Client: What is the starting design, and how does it sit on its target?

Consultant: It is a 67-residue minibinder with two helices, set against V-type ATP synthase subunit F from Thermoprotei. All structures and binding outcomes here are computed, not measured.

Client: The target sequence is: MMVGLSLDEKFRILELVGVECHVVKSEDEALAAFKNLLGRTEVLVVDEDLYEKLSQAMRREIEDARKPPLIVVIPSFRGPRRVILKELRKAISKAVGVELVVFKDLL

The starting binder is: SLEYNLALLDAYFAQEDAFYAFLASEDTGDPEITRNLAIAHYDLILAIVALMRDEREERRRERRERN

This is the structural model for those sequences.
């Protein structure tokens, strides 16, 4: 079972695929919800917008958790920022020992 | 592993394609286009989870080899 947390009502689109979505109105509410959800799920999904705002606070809460979930960061429904792509490019390049041609030859 | 990272790359581009289709629908709320966007994000989540679990198992194996 997957749980999601966001400041953006469009995040509720994920309810169509069975994600339990929590959408809140402020960063303070989001951090409080995050803290409550840490003990209730194995996978917690947040969007890039929320993660950018609260990543340090989230990391501190995770350090104190006995059984932290996997924290999965996805593109927001306002548009991709390609943060995940940059990390993925680094990981693939490290695994193969060279930078992937597909990223260099974008047309 | 490389296999998990390549699967994640595929899921990421599928999510971008679905998002741009969603934008092109002019906010009509077409349920099929919206559902496809949800599915693409779901598949991306699964790919990320699979990679994270693979990395966790690799670290666990490395600790056993040290001990």
């Amino acid at each position: 079972m997957m749980v999601g947390l966001s400041l953006d009502e469009k995040f509720r689109i994920l309810e169509l695929v069975g994600v339990e979505c929590h959408v809140v109105k402020s960063e303070d509410e989001a951090l409080a919800a995050f803290k409550n959800l840490l003990g209730r799920t194995e996978v917690l999904v947040v969007d890039e917008d929320l993660y950018e705002k609260l990543s340090q606070a989230m990391r501190r809460e995770i350090e104190d958790a006995r059984k932290p979930p996997l924290i999965v960061v996805i593109p927001s429904f306002r548009g991709p920022r390609r943060v995940i792509l940059k990390e993925l490019r680094k990981a693939i390049s490290k695994a193969v020992g060279v930078e992937l041609v597909v990223f260099k030859d974008l047309l | 592993s490389l296999e998990y990272n390549l699967a994640l790359l595929d899921a990421y581009f599928a999510q971008e394609d679905a998002f741009y289709a969603f934008l092109a629908s002019e906010d009509t709320g077409d349920p099929e286009i919206t559902r496809n966007l949800a599915i693409a994000h779901y598949d991306l989540i699964l790919a990320i989870v699979a990679l994270m679990r693979d990395e966790r198992e690799e670290r666990r194996r490395e600790r056993r080899e040290r001990n």

Which residues meet?

Consultant: The binder's first helix runs along target Leu85, Leu88 and Ile92 and the loop from Pro75 to Arg82, where binder Glu16 forms a salt bridge with target Arg82. The second helix covers target Ile13, Leu14 and Val17 and strand residues including Met2, Val43 and Val72.

Client: With F13M, E16L, F22L and I48V, would the complex be more or less stable?

Consultant: Much less stable, by prediction. Leu16 still touches target Pro80 but cannot pair with Arg82. Met13 trades target Leu85 for Leu106, Leu22 loses target Ile13, and Val48 stays on target Val72. The lost salt bridge and packing may both matter. The starting design remains the best design so far.

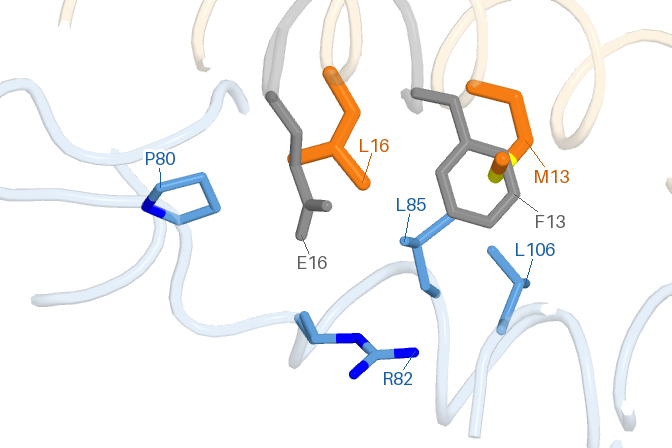
E16L and F13M near target Pro80, Arg82, Leu85 and Leu106, with old side chains gray, new ones orange and target residues blue. These views use one predicted model apiece and draw its polar contacts as dashes; the description keeps to bonds found in a majority of the models.

Client: What is the expected outcome of E16M, F22L, A38G and L44M?

Consultant: Binding is likely to be severely impaired. No reliable pose emerges, so the new contacts are unknown. The replacements remove the salt bridge to target Arg82 and alter side chains that rested on target Ile13, Leu16, Val17 and Pro75, but none can be singled out.

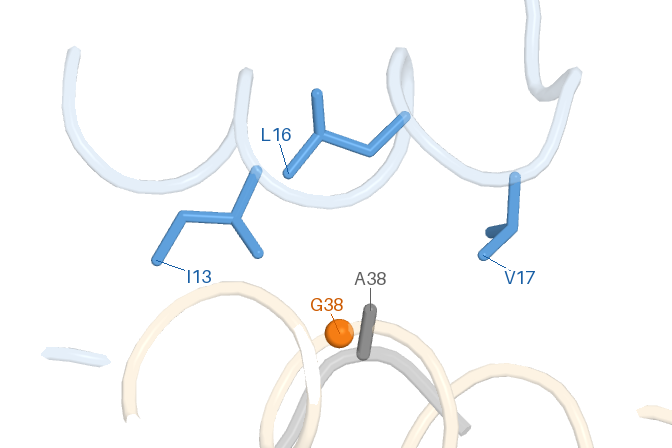
A38G beside target Ile13, Leu16 and Val17.

Client: Is the variant with L8D, D27E and A38M an improvement?

Consultant: No, it is a large predicted step backward, again without a dependable pose. Asp8 puts a charge where leucine met target Leu88, and Met38 may crowd the target helix that alanine lay against. Binder Asp27 had no lasting contact to lose.

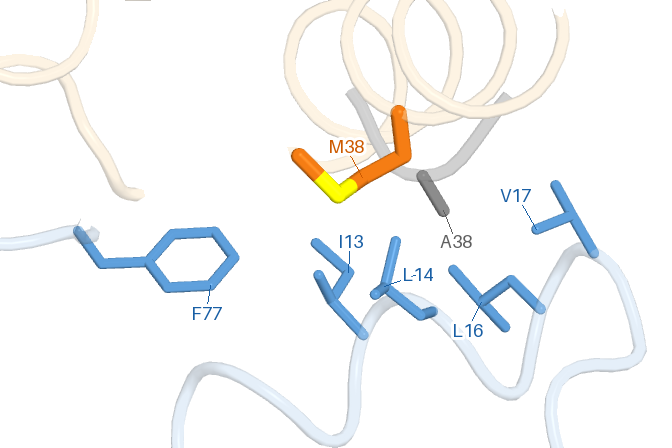
A38M among target Ile13, Leu14, Leu16, Val17 and Phe77.

Client: Compared with the best design so far, how do L6I, F13L and H41F fare?

Consultant: Predicted binding improves. On the first helix, Ile6 settles on target Ile92, which leucine only grazed, and Leu13 keeps target Leu85. On the second, Phe41 gives up histidine's hydrogen bond to the target Pro75 backbone and its Phe77 contact, but retains Leu14 and Ile74, greasy neighbors that plausibly suit a nonpolar ring. Binder Tyr12 and Gln15 also gain hydrogen bonds to the target Val73 backbone. All three replacements carry forward, sharing the credit.

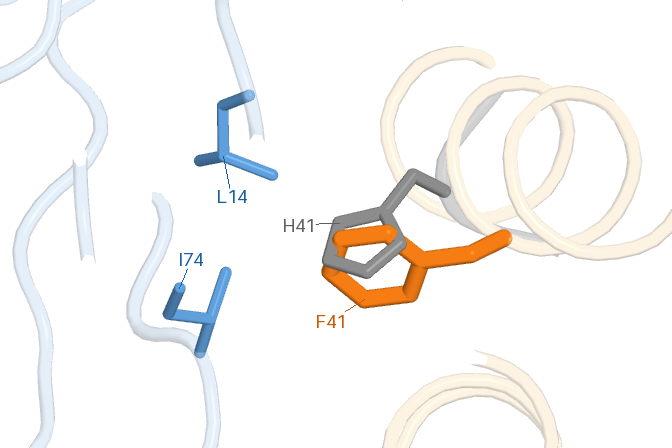
H41F beside target Leu14 and Ile74, with the old binder laid onto the new pose.

Client: Does the binder do better with L9R, L23A, F41T and I48M?

Consultant: No, about the same in the prediction, so none is kept. Arg9 holds target Leu88 and Ile92 but loses Leu85 and Arg89. Ala23 leaves target Phe77, while Thr41 picks it up in place of Ile74. Both hydrogen bonds to target Val73 disappear. Met48 reaches beyond target Val72 to Val73, Ile74 and Phe103, which may offset the losses.

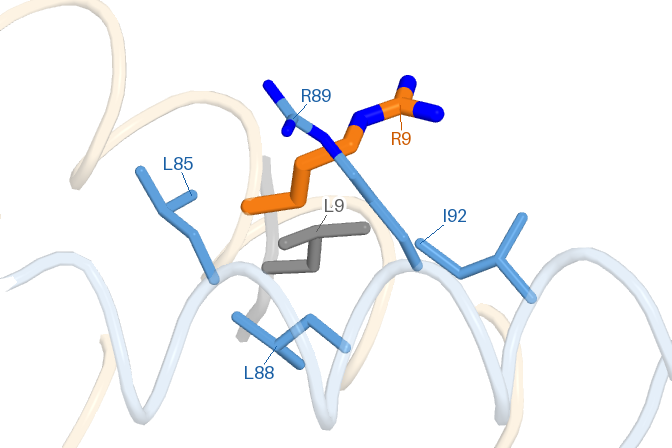
L9R near target Leu85, Leu88, Arg89 and Ile92.

Client: How do N5L, L9F and Y42R alter the interaction?

Consultant: It is predicted to be greatly diminished. Leu5 loses target Leu88, Phe9 keeps target Leu85, Leu88 and Ile92 but not Arg89, and Arg42 loses target Met2. Binder Glu16 also comes close to target Glu48, where like charges could repel, and binder Gln15 loses its hydrogen bond to target Val73.

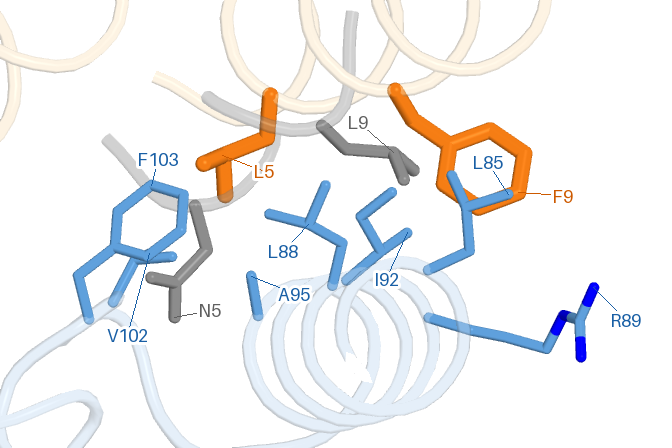
L9F and N5L near target Leu85, Leu88, Arg89, Ile92 and Phe103.

Client: Would L9K, E16R, Y20F and I45T make the complex more or less stable?

Consultant: Less stable, as modelled. Arg16 replaces the acidic partner of target Arg82 with a positive charge. Phe20 keeps tyrosine's packing on the target loop, but without the hydroxyl it loses the hydrogen bonds to the Ser76 and Gly79 backbone. Lys9 loses target Leu85 and Arg89, while Thr45 stays on target Met2. The missing polar links are a plausible cause.

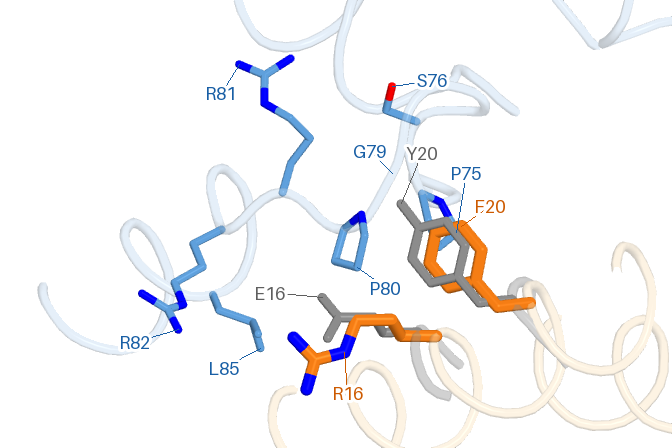
Y20F and E16R beside target Pro75, Ser76, Gly79, Pro80 and Arg82.

Client: What should I expect from N5Q, L8T, L13M and L23F?

Consultant: Binding is likely to be much impaired. Asn5 and Leu8 both rested on target Leu88, whereas Gln5 and Thr8 make no stable contact. Binder Leu9 also slips off target Leu85 and Ile92, suggesting that this end of the first helix loosens. Met13 retains target Leu85, and Phe23 adds target Lys10 to its Phe77 contact, apparently without making up the loss.

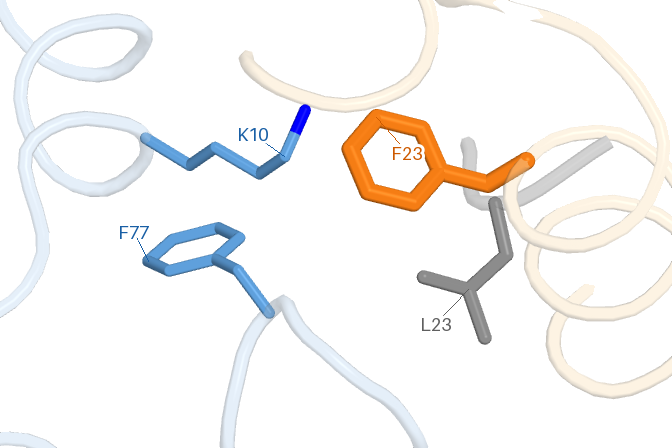
L23F near target Lys10 and Phe77, with the old binder laid onto the new pose.

Client: Are E16L, F19Y, L23R and E26D an improvement?

Consultant: No, a predicted step backward, and the binder shifts position. Leu16 gives up the salt bridge to target Arg82. Tyr19 gains a hydrogen bond to the target Phe77 backbone but leaves Ile74 and Pro75. Arg23 only brushes target Phe77 and Arg78, and Asp26 loses a faint contact with target Ile13. A new salt bridge between binder Asp27 and target Lys10 does not seem to compensate.

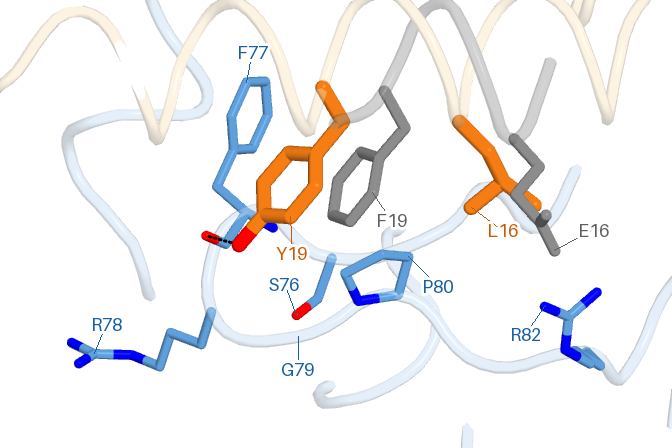
F19Y and E16L near target Phe77, Pro80 and Arg82, with the old binder laid onto the new pose.

Client: Against the best design so far, how do L9F, E26V, A38G and Y42R compare?

Consultant: Predicted binding improves, and all four carry forward. Val26 sits against target Ile13, which glutamate scarcely reached, and binder Leu23 joins it. Phe9 covers target Leu85, Leu88 and Ile92, Arg42 retains tyrosine's contacts with target Met2 and Val17, and Gly38, like alanine, just grazes target Val17. Nonpolar cover for target Ile13 may explain the gain. L9F and Y42R fared badly alongside N5L, and A38G was also in a losing variant, so the accompanying replacements evidently matter.

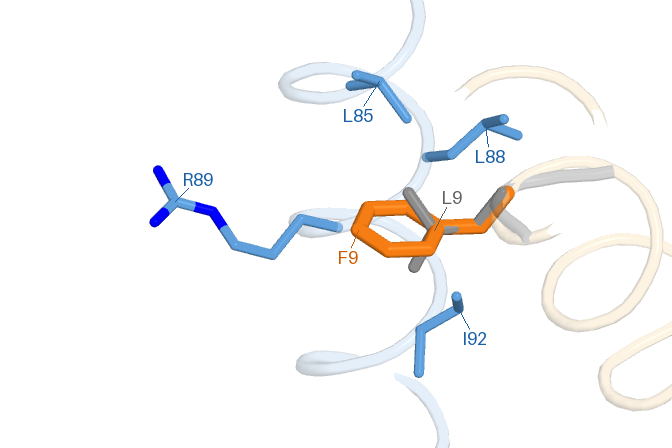
L9F against target Leu85, Leu88, Arg89 and Ile92.

Client: Does it bind better with N5I, Q15Y, Y20N and M52K?

Consultant: No, the prediction is far worse, with a displaced pose. Tyr15 touches target Pro75 and Pro80 but loses glutamine's hydrogen bond to Val73, and binder Tyr12 loses its bond there too. Asn20 no longer holds the target loop, perhaps being too short. Ile5 loses target Leu88, and Lys52 keeps target Leu70 but not Ile71.

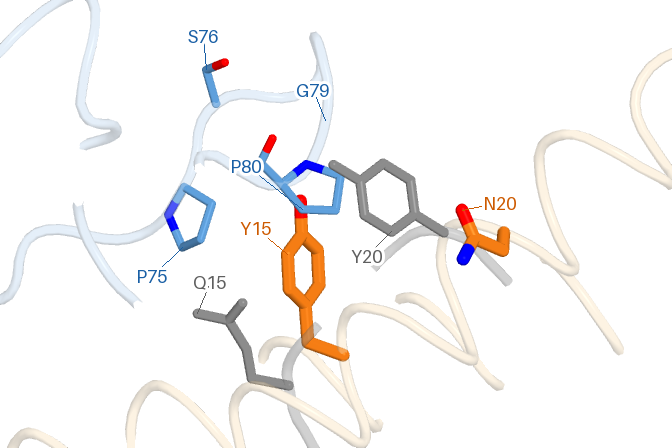
Q15Y and Y20N near target Pro75, Ser76, Gly79 and Pro80, with the old binder laid onto the new pose.

Client: What do L2F, Y12F, Y20F and F22I do to the interaction?

Consultant: They sharply diminish it in the prediction, leaving no trustworthy pose. Both tyrosines lose their hydroxyls, plausibly costing the backbone hydrogen bonds to target Val73, Ser76 and Gly79. The other replacements reshape side chains that lay on target Ile92, Ile13 and Leu16, and could also contribute.

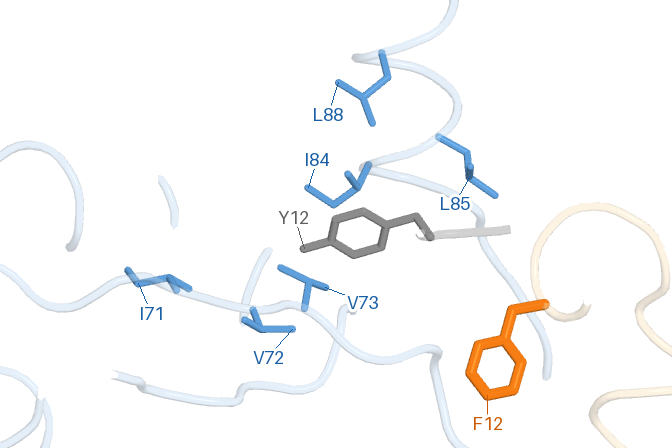
Y12F near target Val73, Ile84 and Leu85, with the variant laid onto the earlier design's pose.

Client: With Y12F, L23F, I48F and V49F, is the complex more or less stable?

Consultant: It is computed to be less stable. Phe12 retains target Ile84 and Leu85 but loses the hydrogen bond to Val73. Phe23 adds target Lys10, Phe48 stays on target Val72, and Phe49 spreads from target Val43 to Glu42 and Leu70. Meanwhile, binder Arg53 loses its salt bridge with target Glu42. Extra aromatic packing seems a poor trade for these polar links.

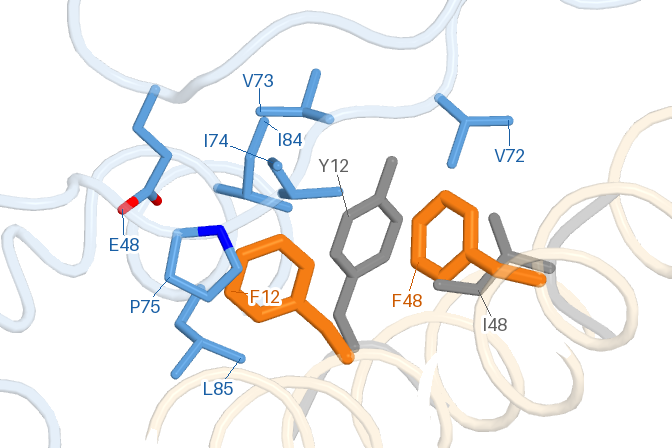
Y12F and I48F near target Val72, Val73, Ile84 and Leu85.

Client: What is the expected result of F9Y, L23N, I45V and R56K?

Consultant: Binding is likely comparable, so the best design so far stands. Tyr9 swaps target Ile92 for Phe103 and Leu106. Asn23 retains target Ile13 and Phe77, and Val45 adds target Val72 to its Met2 contact. Lys56 loses arginine's hydrogen bonds to the target Pro68 and Pro69 backbone, so those bonds may be dispensable, or offset by the new packing.

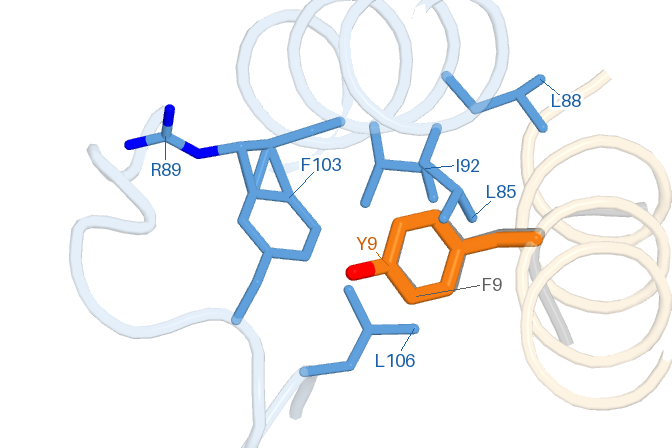
F9Y among target Leu85, Leu88, Ile92, Phe103 and Leu106.

Client: Is the variant with Y12E, F22I and I45F an improvement?

Consultant: No, it is a large predicted setback. Glu12 loses the hydrogen bond to target Val73 and places a charge against Ile84 and Leu85, which is probably costly. Ile22 keeps target Ile13 but loses Leu16. Phe45 extends from target Met2 to Val17, Val19, Val45 and Val72, yet the broader contact does not rescue the variant.

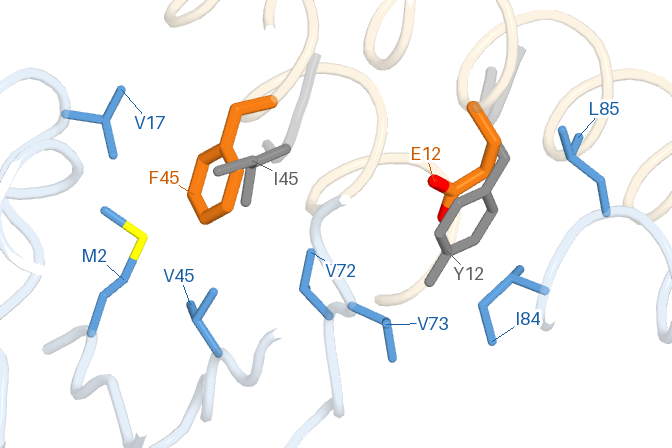
Y12E and I45F near target Met2, Val17, Val72, Val73, Ile84 and Leu85.

Client: Compared with the best design so far, how do I6Y, F19L and F22Q fare?

Consultant: Predicted binding declines steeply, and the pose moves. Phe19 lay across target Ile74, Pro75 and Phe77, but the smaller leucine hardly reaches Pro75. Polar Gln22 abandons target Ile13 and Leu16, while Tyr6 stays on target Ile92. The two lost rings may have helped seat the first helix.

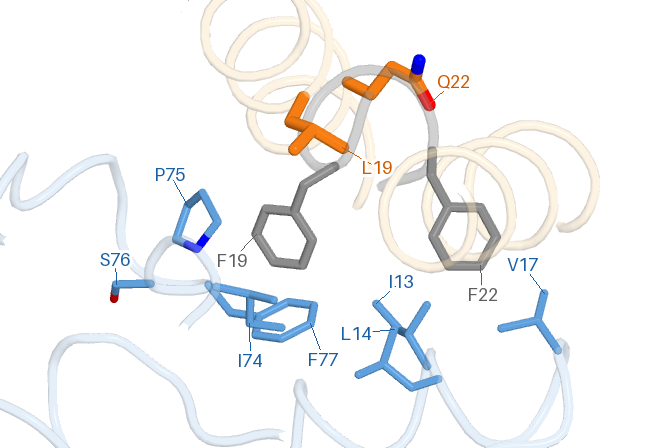
F19L and F22Q near target Ile13, Ile74, Pro75 and Phe77.

Client: Does the binder do better with F9L, E16A and Y20L?

Consultant: No, worse by prediction. Ala16 loses the salt bridge to target Arg82, and Leu20 loses tyrosine's packing and hydrogen bonds on the same loop. Leu9 keeps target Leu88 but trades Leu85 and Ile92 for Phe103. Leucine served there in earlier designs, so the weakened hold on the loop is the likelier cause.

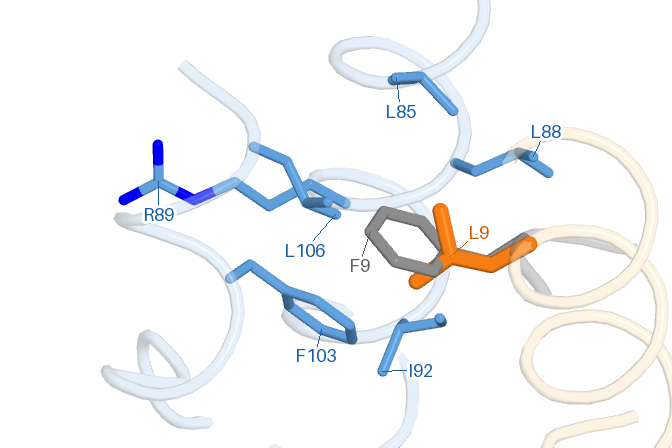
F9L near target Leu85, Leu88, Ile92 and Phe103.

Client: Which design is best overall?

Consultant: The one carrying L6I, L9F, F13L, E26V, A38G, H41F and Y42R. It has a confidently modelled interface and is predicted to bind far better than the start.

Its sequence is: SLEYNIALFDAYLAQEDAFYAFLASVDTGDPEITRNLGIAFRDLILAIVALMRDEREERRRERRERN

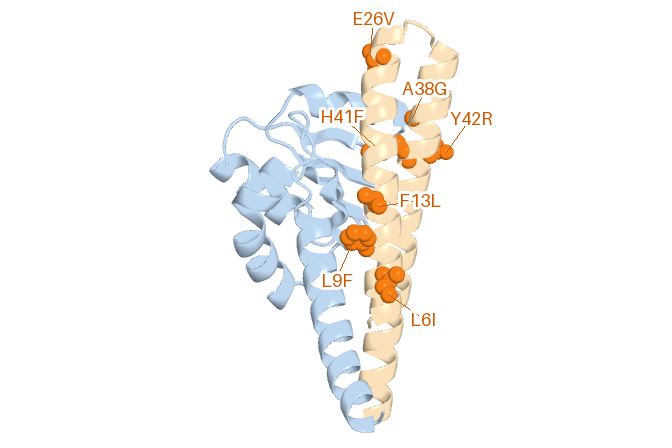
The whole final complex, with the target pale blue, the binder pale orange and side chains that differ from the start as orange spheres.

Client: What does this target want from a binder?

Consultant: The predictions favor nonpolar packing held in register by polar links, though every variant combines replacements, so each preference is an inference. On the first helix, they favor Tyr12 and Gln15 for the target Val73 backbone, acidic Glu16 for target Arg82, and Tyr20 for the target Ser76 and Gly79 backbone. They also favor aromatic Phe19 on the target loop, Phe22 and nonpolar Val26 by target Ile13, and Asn5, Ile6, Leu8, Phe9 and Leu13 along the target helix bearing Leu85, Leu88 and Ile92.

On the second helix, they favor a small residue at 38, Phe41 against target Leu14 and Ile74, aliphatic side chains at 45, 48, 49 and 52 over the target strands, and Arg53 opposite target Glu42. Binder positions 9 and 23 appear fairly tolerant. The predictions argue against removing the acid at 16, the hydroxyls at 12 and 20 or the rings at 19 and 22, against replacing Asn5 or making position 8 polar, and against adding bulk at the expense of the polar links.